Tuning a minibinder against a Leptolyngbya PqqD family protein

The target was a PqqD family protein from the cyanobacterium Leptolyngbya. Its binding site was a set of strands and adjoining loops that mixed hydrophobic side chains with charged ones.

Target sequence: MLKHPQITLTDSLLNQQKYQIADDVLYRQVDTEAILLSISGGAYYSLNETSIYIWDALKNQQPLASAVDRILDEYDVERTQVLTDLQQVLQDLSAYGLISPVNLE

Starting binder, a helical design of 83 residues: MSEKQVKKIIIVMLQLLADAIEALKNDKGENWEKYLYIALGIVNMARNKFEEYKDEYPELIKKYEKELDKLVKELEKEIEKYN

Here is the predicted structure of the unmutated complex.
């Protein structure tokens, strides 16, 4: 029995899975970070500098692979670390009700 | 969470509340309920955050409670325009 939705990422799922942002999520950048607020969920979440690229892709309905590519182009980091961070960010955003998956069958 | 991180979250909440209040002032009636919902939601979130940290960071919370109170008075003025 499923207790909570889980988000698991592979390279192929980066191009297939889409998410939608909840209707009442507010965004404000502070210094190099950003804060998300969900009014209906009563939750907040901090985005670090690279996680802002993830949010931009979600907001603009772009593939998450494009956010990964941008991070790799602009930062000296390993792809496996970026994917691990992305998975954690998506899991956190989903758990706080800030995003939800959009499934096409 | 550190005092610096708590301060950042509170400042963001107050900035967004000020934005929602400004939107209420400029609204021509089309989105008034949306902006009010946002403003009241932010007030509630800020007060919950104050309650959560008032014992840990009392001077920080005391300062920003005063700032929130000012914004709530502005919000009340906007609400009264629709009575």

All structures and binding outcomes here were predicted by a computational model, not observed in experiments.

At the start, the binder's first helix laid Ile9, Val12, Met13 and Leu16 against the target's strands, while its Gln15 and Asp19 held target Arg28. The second helix added contacts around target Leu26 and Ile39. Each mutant was built on the running best and compared with it, and only improvements were carried forward.

I'd call I9V neutral for predicted binding. In the first helix, binder Ile9 had rested on target Tyr44, and the smaller valine touched both Tyr44 and Ile35. Another branched hydrophobic side chain apparently served as well in this setting, and the starting design remained the running best.

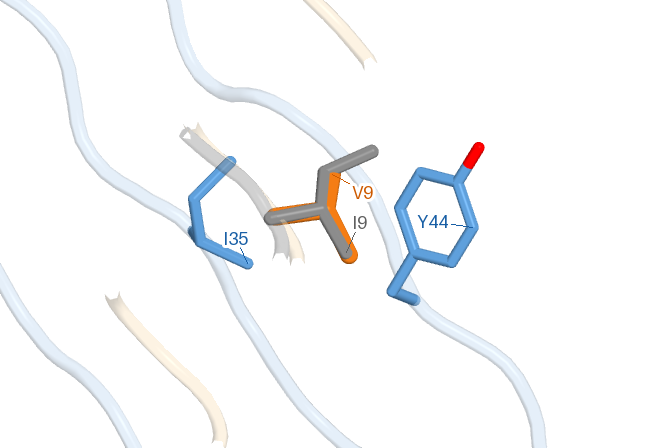
The I9V change near target Ile35 and Tyr44, with the old side chain in gray, the new one in orange and target residues in blue. Here and below, any dashes link polar atoms that lie close in one sampled model; the text goes by what most predictions agree on, which may be fewer bonds.

With Q15E and D19R on the binder, predicted affinity decreased relative to the running best. Binder Gln15 had hydrogen-bonded to target Arg28, and Asp19 had formed a salt bridge with it. The mutant could not be placed reliably, but putting a positive charge opposite that arginine was a plausible cause.

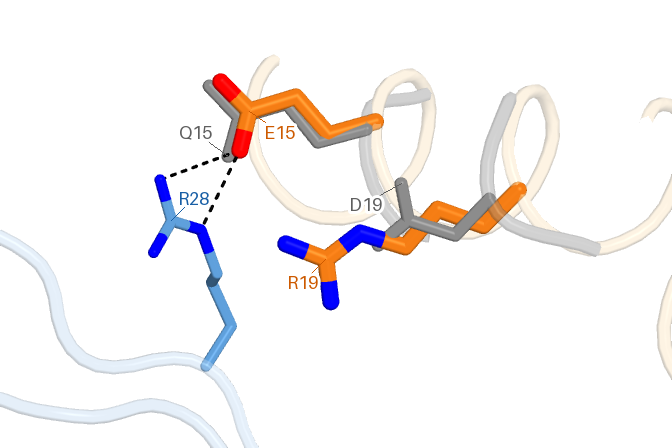
The Q15E and D19R changes beside target Arg28.

Against the running best, the mutant with L16F and N44R won on predicted affinity. Binder Phe16 kept the leucine's contacts with target Leu26 and Leu37, and its broader ring also reached Tyr27 and Arg28. In the second helix, binder Arg44 hydrogen-bonded to the backbone of target Ile39, where the shorter asparagine had made no lasting contact. Either change could have supplied the gain, and both were carried forward.

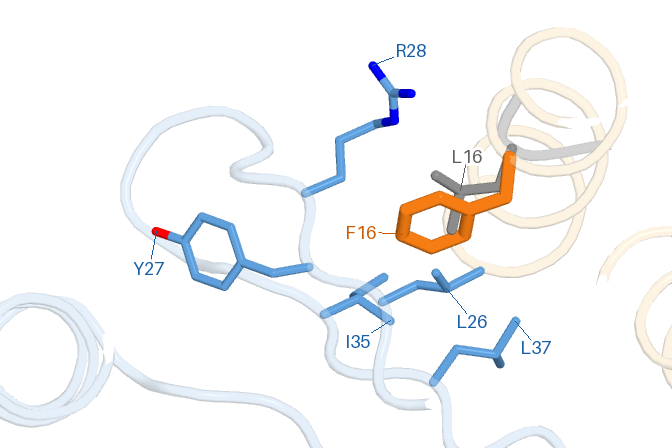
The L16F change among target Leu26, Tyr27, Arg28, Ile35 and Leu37.

Assessed with V12W and Y37H, the binder was predicted to underperform the running best by a wide margin. Binder Val12 had sat against target Arg28 and Ile35, while binder Tyr37 had hydrogen-bonded to target Asp24 and touched Ile39. No dependable pose emerged. Tryptophan may have been too bulky for the valine's place, or histidine too short to keep the hydrogen bond.

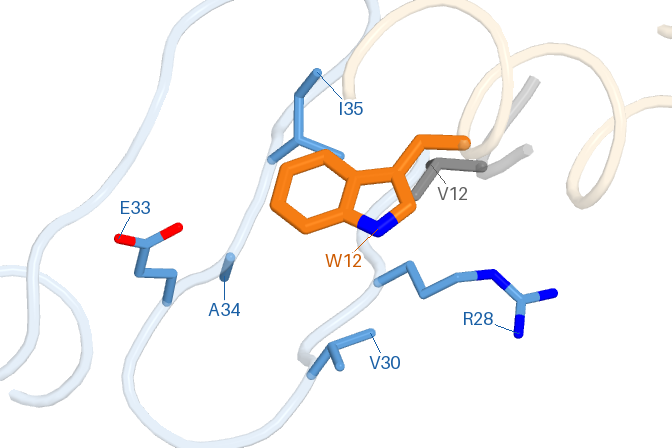
The V12W change near target Arg28, Val30, Glu33 and Ile35.

Per the model, M1K, F16L and M45F together probably impaired recognition of the target. Binder Lys1 still touched target Tyr44, but Leu16 lost target Tyr27 and Leu37, and Phe45 lost target Ile39. The hydrogen bond from binder Arg44 also disappeared, as did the contact of binder Met13 with target Leu37. Thinner packing along both helices was the likely cost.

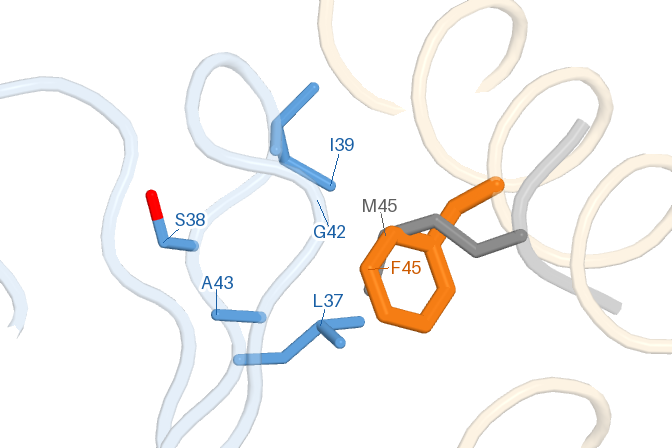
The M45F change beside target Leu37, Ile39, Gly42 and Ala43.

The way I see it, the combination of M1R, F16Y and Y37L was a large loss for predicted binding. Without a trustworthy pose, only the old contacts offered clues. Tyrosine at binder position 16 would bring a polar hydroxyl near target Leu26 and Leu37, and leucine at binder position 37 could not hydrogen-bond to target Asp24.

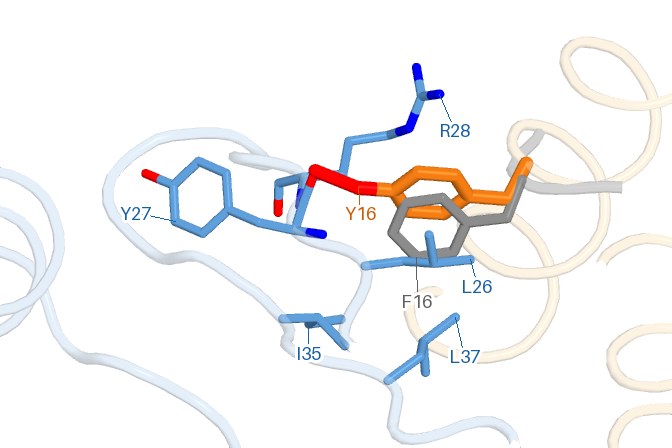
The F16Y change among target Leu26, Tyr27, Arg28, Ile35 and Leu37.

I'd call the mutant with K8E, G41M and R44K a heavy loser for predicted binding. Its position on the target was uncertain. Binder Lys8 had lain on target Val30 and Ile35, close to the acidic Glu33, which might repel a glutamate. Methionine may also have crowded target Ile39, which binder Gly41 had only grazed and Arg44 had held by its backbone.

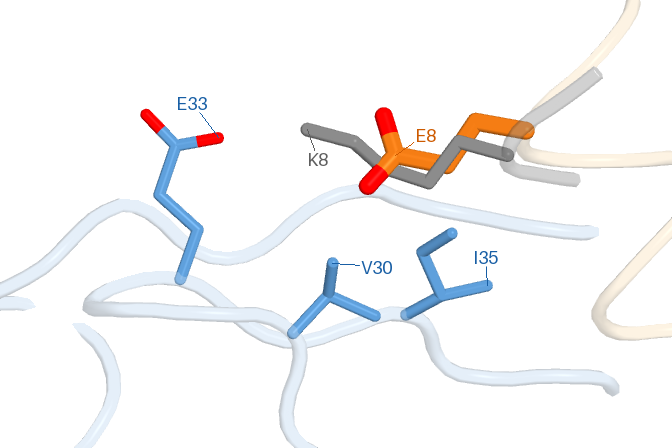
The K8E change near target Val30, Glu33 and Ile35.

With Q5R on the binder, predicted affinity increased relative to the running best. Binder Gln5, early in the first helix, had lacked a stable partner. Arginine formed a salt bridge with target Glu33 and a hydrogen bond with Ser46, so its length and positive charge seemed to put an idle position to work. The change was carried forward.

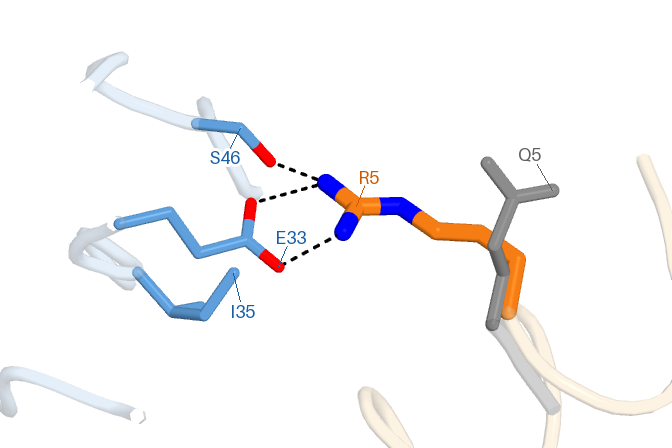
The Q5R change near target Glu33, Ile35 and Ser46.

Against the running best, the mutant with M45Y and K49M tied on predicted affinity. Binder Tyr45 kept target Leu37, Gly42 and Ala43 but lost Ile39, and Met49 gave up a faint contact with target Tyr44. New packing between binder Ile38 and target Leu26 may have compensated. Neither change was kept.

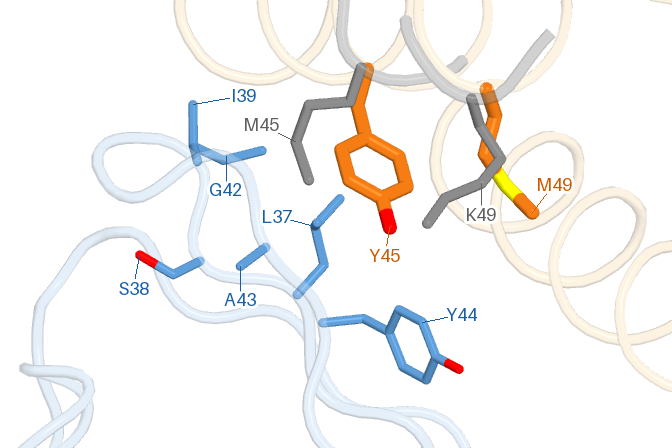
The M45Y and K49M changes near target Leu37, Ile39, Gly42, Ala43 and Tyr44.

Assessed with E78L, the binder was predicted to perform like the running best. Position 78 lay in the binder's third helix, where neither glutamate nor leucine engaged the target. That probably explained why removing a charge mattered so little, and the change was dropped.

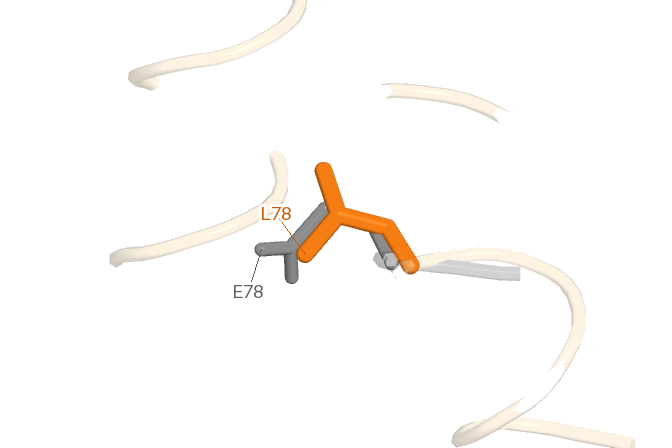
The E78L change, with no target residue close enough to be drawn.

Per the model, Y37M with M45L probably impaired recognition of the target severely. Binder Met37 lost the tyrosine's hydrogen bond to target Asp24 and its contact with Ile39. Binder Leu45 kept most of the methionine's partners but missed target Ala43. A new hydrogen bond from binder Lys49 to target Tyr44 did not rescue the mutant. Losing the tyrosine looked like the greater harm, though the two changes were not separated.

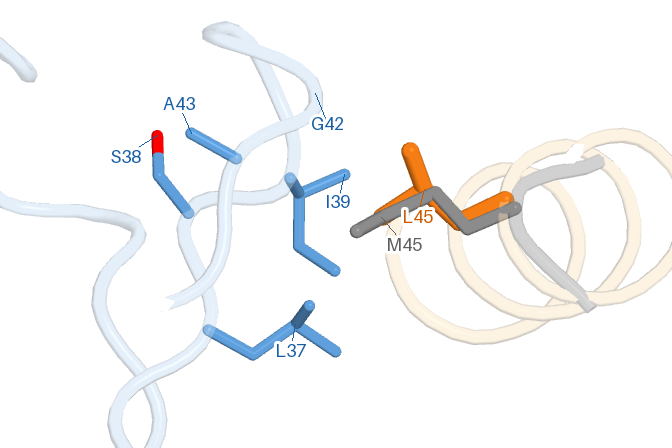
The M45L change beside target Leu37, Ile39, Gly42 and Ala43.

As I see it, R5T, F16T and R44Q together were a large loss for predicted binding. Binder Thr5 no longer reached target Glu33 or Ser46, and Gln44 let go of the backbone of target Ile39. Binder Thr16 hydrogen-bonded to target Arg28 but left Leu26 and Tyr27. The new polar contact apparently could not make up for shortening all these side chains.

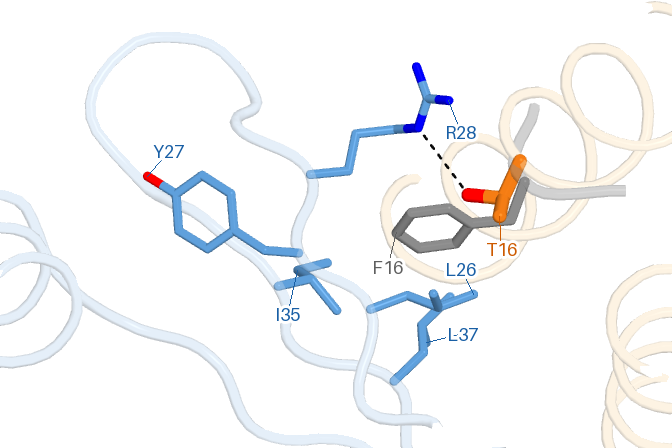
The F16T change among target Leu26, Tyr27, Arg28, Ile35 and Leu37.

I'd call the mutant with R5G, K8Q and Q15R a loser by a wide margin for predicted binding. Binder positions 5 and 8 both lost their salt bridges to target Glu33, and binder Arg15 replaced a hydrogen bond to target Arg28 with a like charge close by. The likely trouble was lost attraction in one place and added repulsion in another.

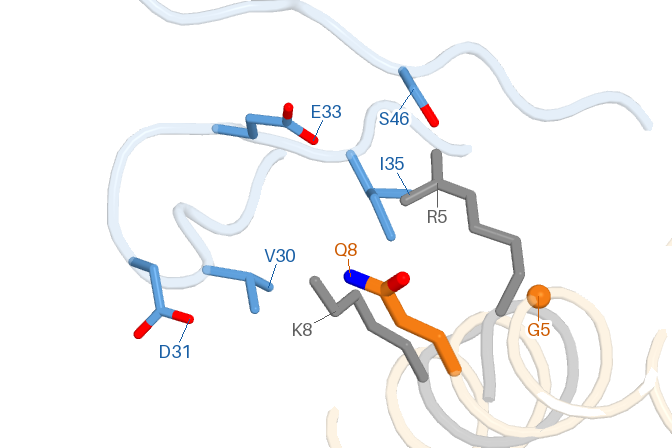
The R5G and K8Q changes near target Val30, Asp31, Glu33, Ile35 and Ser46.

With I9V tried again on the improved binder, predicted affinity decreased relative to the running best. Binder Ile9 now touched both target Ile35 and Tyr44, whereas valine kept only Tyr44, and binder Ile42 came away from target Leu26. Valine had reached Ile35 in the earlier, neutral mutant, which suggested that the cost of trimming this side chain depended on the surrounding design.

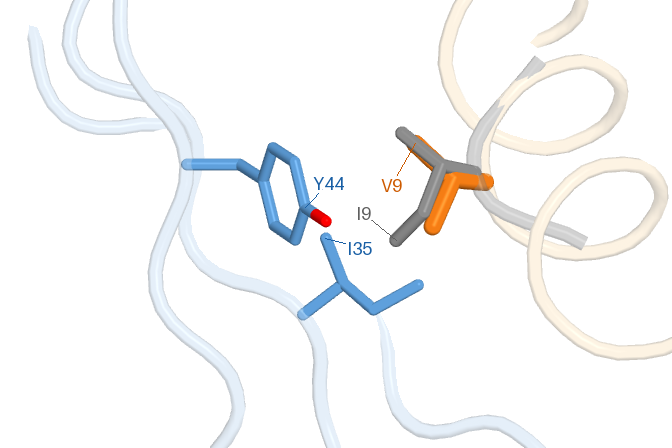
The I9V change beside target Ile35 and Tyr44.

Against the running best, the F16W mutant lost badly on predicted affinity. Binder Phe16 had fitted among target Leu26, Tyr27, Arg28 and Leu37, and with tryptophan the model found no convincing complex. This lone change suggested that the space suited a single ring and could not readily take a double one.

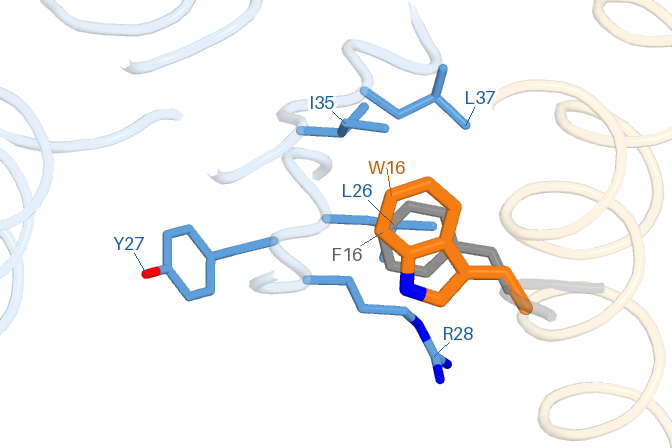
The F16W change among target Leu26, Tyr27, Arg28, Ile35 and Leu37.

Assessed with Q15E, the binder was predicted to match the running best, and the change was not kept. Binder Glu15 traded a hydrogen bond and packing against target Arg28 for a salt bridge, seemingly an even exchange. This pointed to D19R as the likelier cause of the earlier paired loss, although the background had since changed.

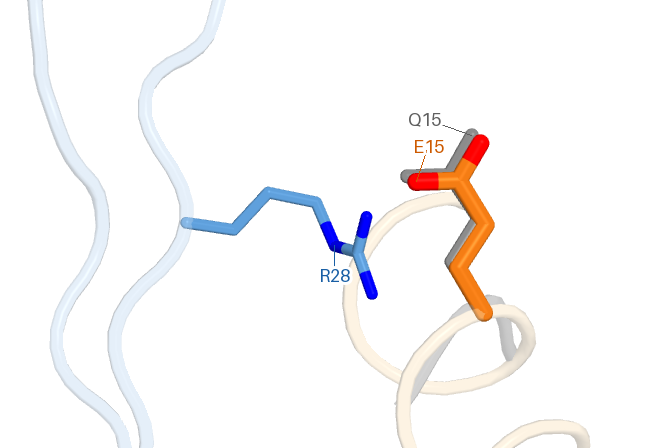
The Q15E change beside target Arg28.

Per the model, K49P probably impaired recognition of the target. Lysine and proline at this binder position both only brushed target Tyr44, so the direct contact explained little. Proline may have distorted the second helix, where binder Ile42 lost target Leu26 and binder Met45 picked up target Ser38.

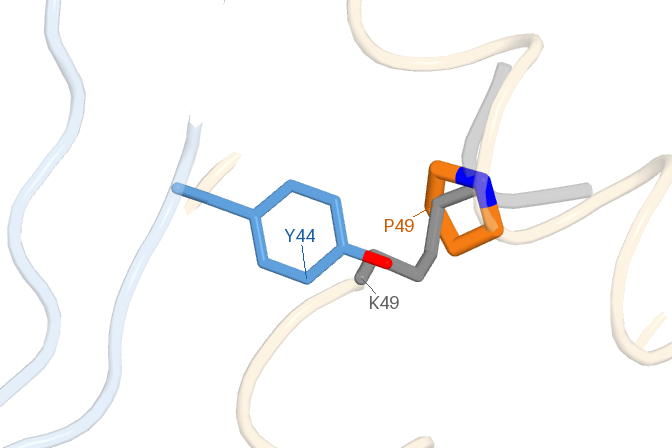
The K49P change near target Tyr44, with the old binder laid onto the new pose.

The way I see it, the combination of A18G, A23E and K34F was a gain for predicted binding. Binder positions 18 and 23 had no lasting target contact before or after. In the second helix, Phe34 settled against target Asp24, which the lysine had not engaged, and binder Tyr37 and Ile38 also gained packing there. Fuller coverage of that loop was a plausible explanation, but no change was tested alone. All three were carried forward.

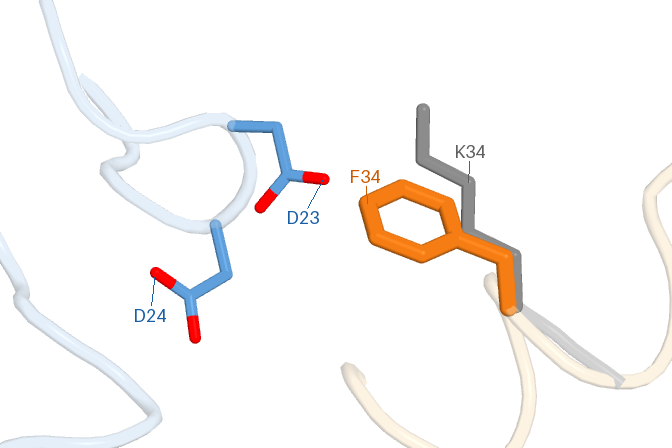
The K34F change near target Asp23 and Asp24.

The best design overall carried Q5R, L16F, A18G, A23E, K34F and N44R. It was predicted to bind far better than the start, with a confidently modelled interface.

Final binder sequence: MSEKRVKKIIIVMLQFLGDAIEELKNDKGENWEFYLYIALGIVRMARNKFEEYKDEYPELIKKYEKELDKLVKELEKEIEKYN

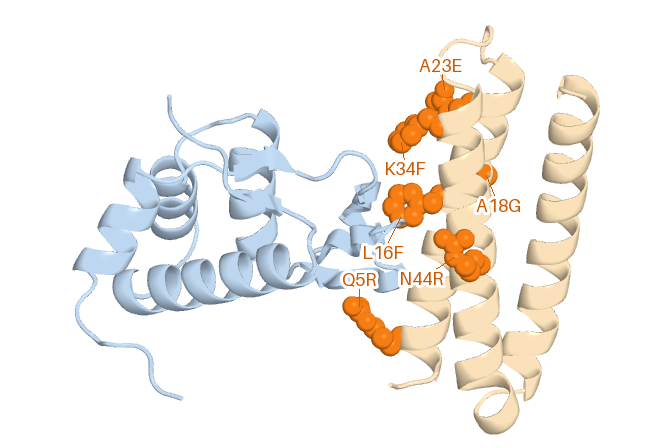
The whole final complex, with the target in pale blue, the binder in pale orange and side chains that differ from the start as orange spheres.

On the binder's first helix, the predictions favored a hydrophobic center flanked by matched charges. Phe16 covered target Leu26 and Leu37, supported by binder Ile9, Val12 and Met13. Long, positive side chains at binder positions 5 and 8 suited the acidic patch at target Asp31 and Glu33. Target Arg28 was well served by aspartate at binder position 19 and either glutamine or glutamate at 15.

On the second helix, the favored design surrounded target Asp24 with Phe34, Ile38 and a hydrogen-bonding Tyr37. Hydrophobic binder Ile42 lay on target Leu26, and Met45 spanned target Leu37, Ile39, Gly42 and Ala43. The case for binder Arg44 was weaker, since its hydrogen bond was absent from the final interface.

The predictions argued against tryptophan at binder position 16, proline at 49 and, in the improved binder, valine at 9. Less directly, the combined mutants disfavored positive charges facing target Arg28, removing those facing target Glu33, adding bulk at binder positions 12 or 41, and replacing binder Phe16 or Tyr37.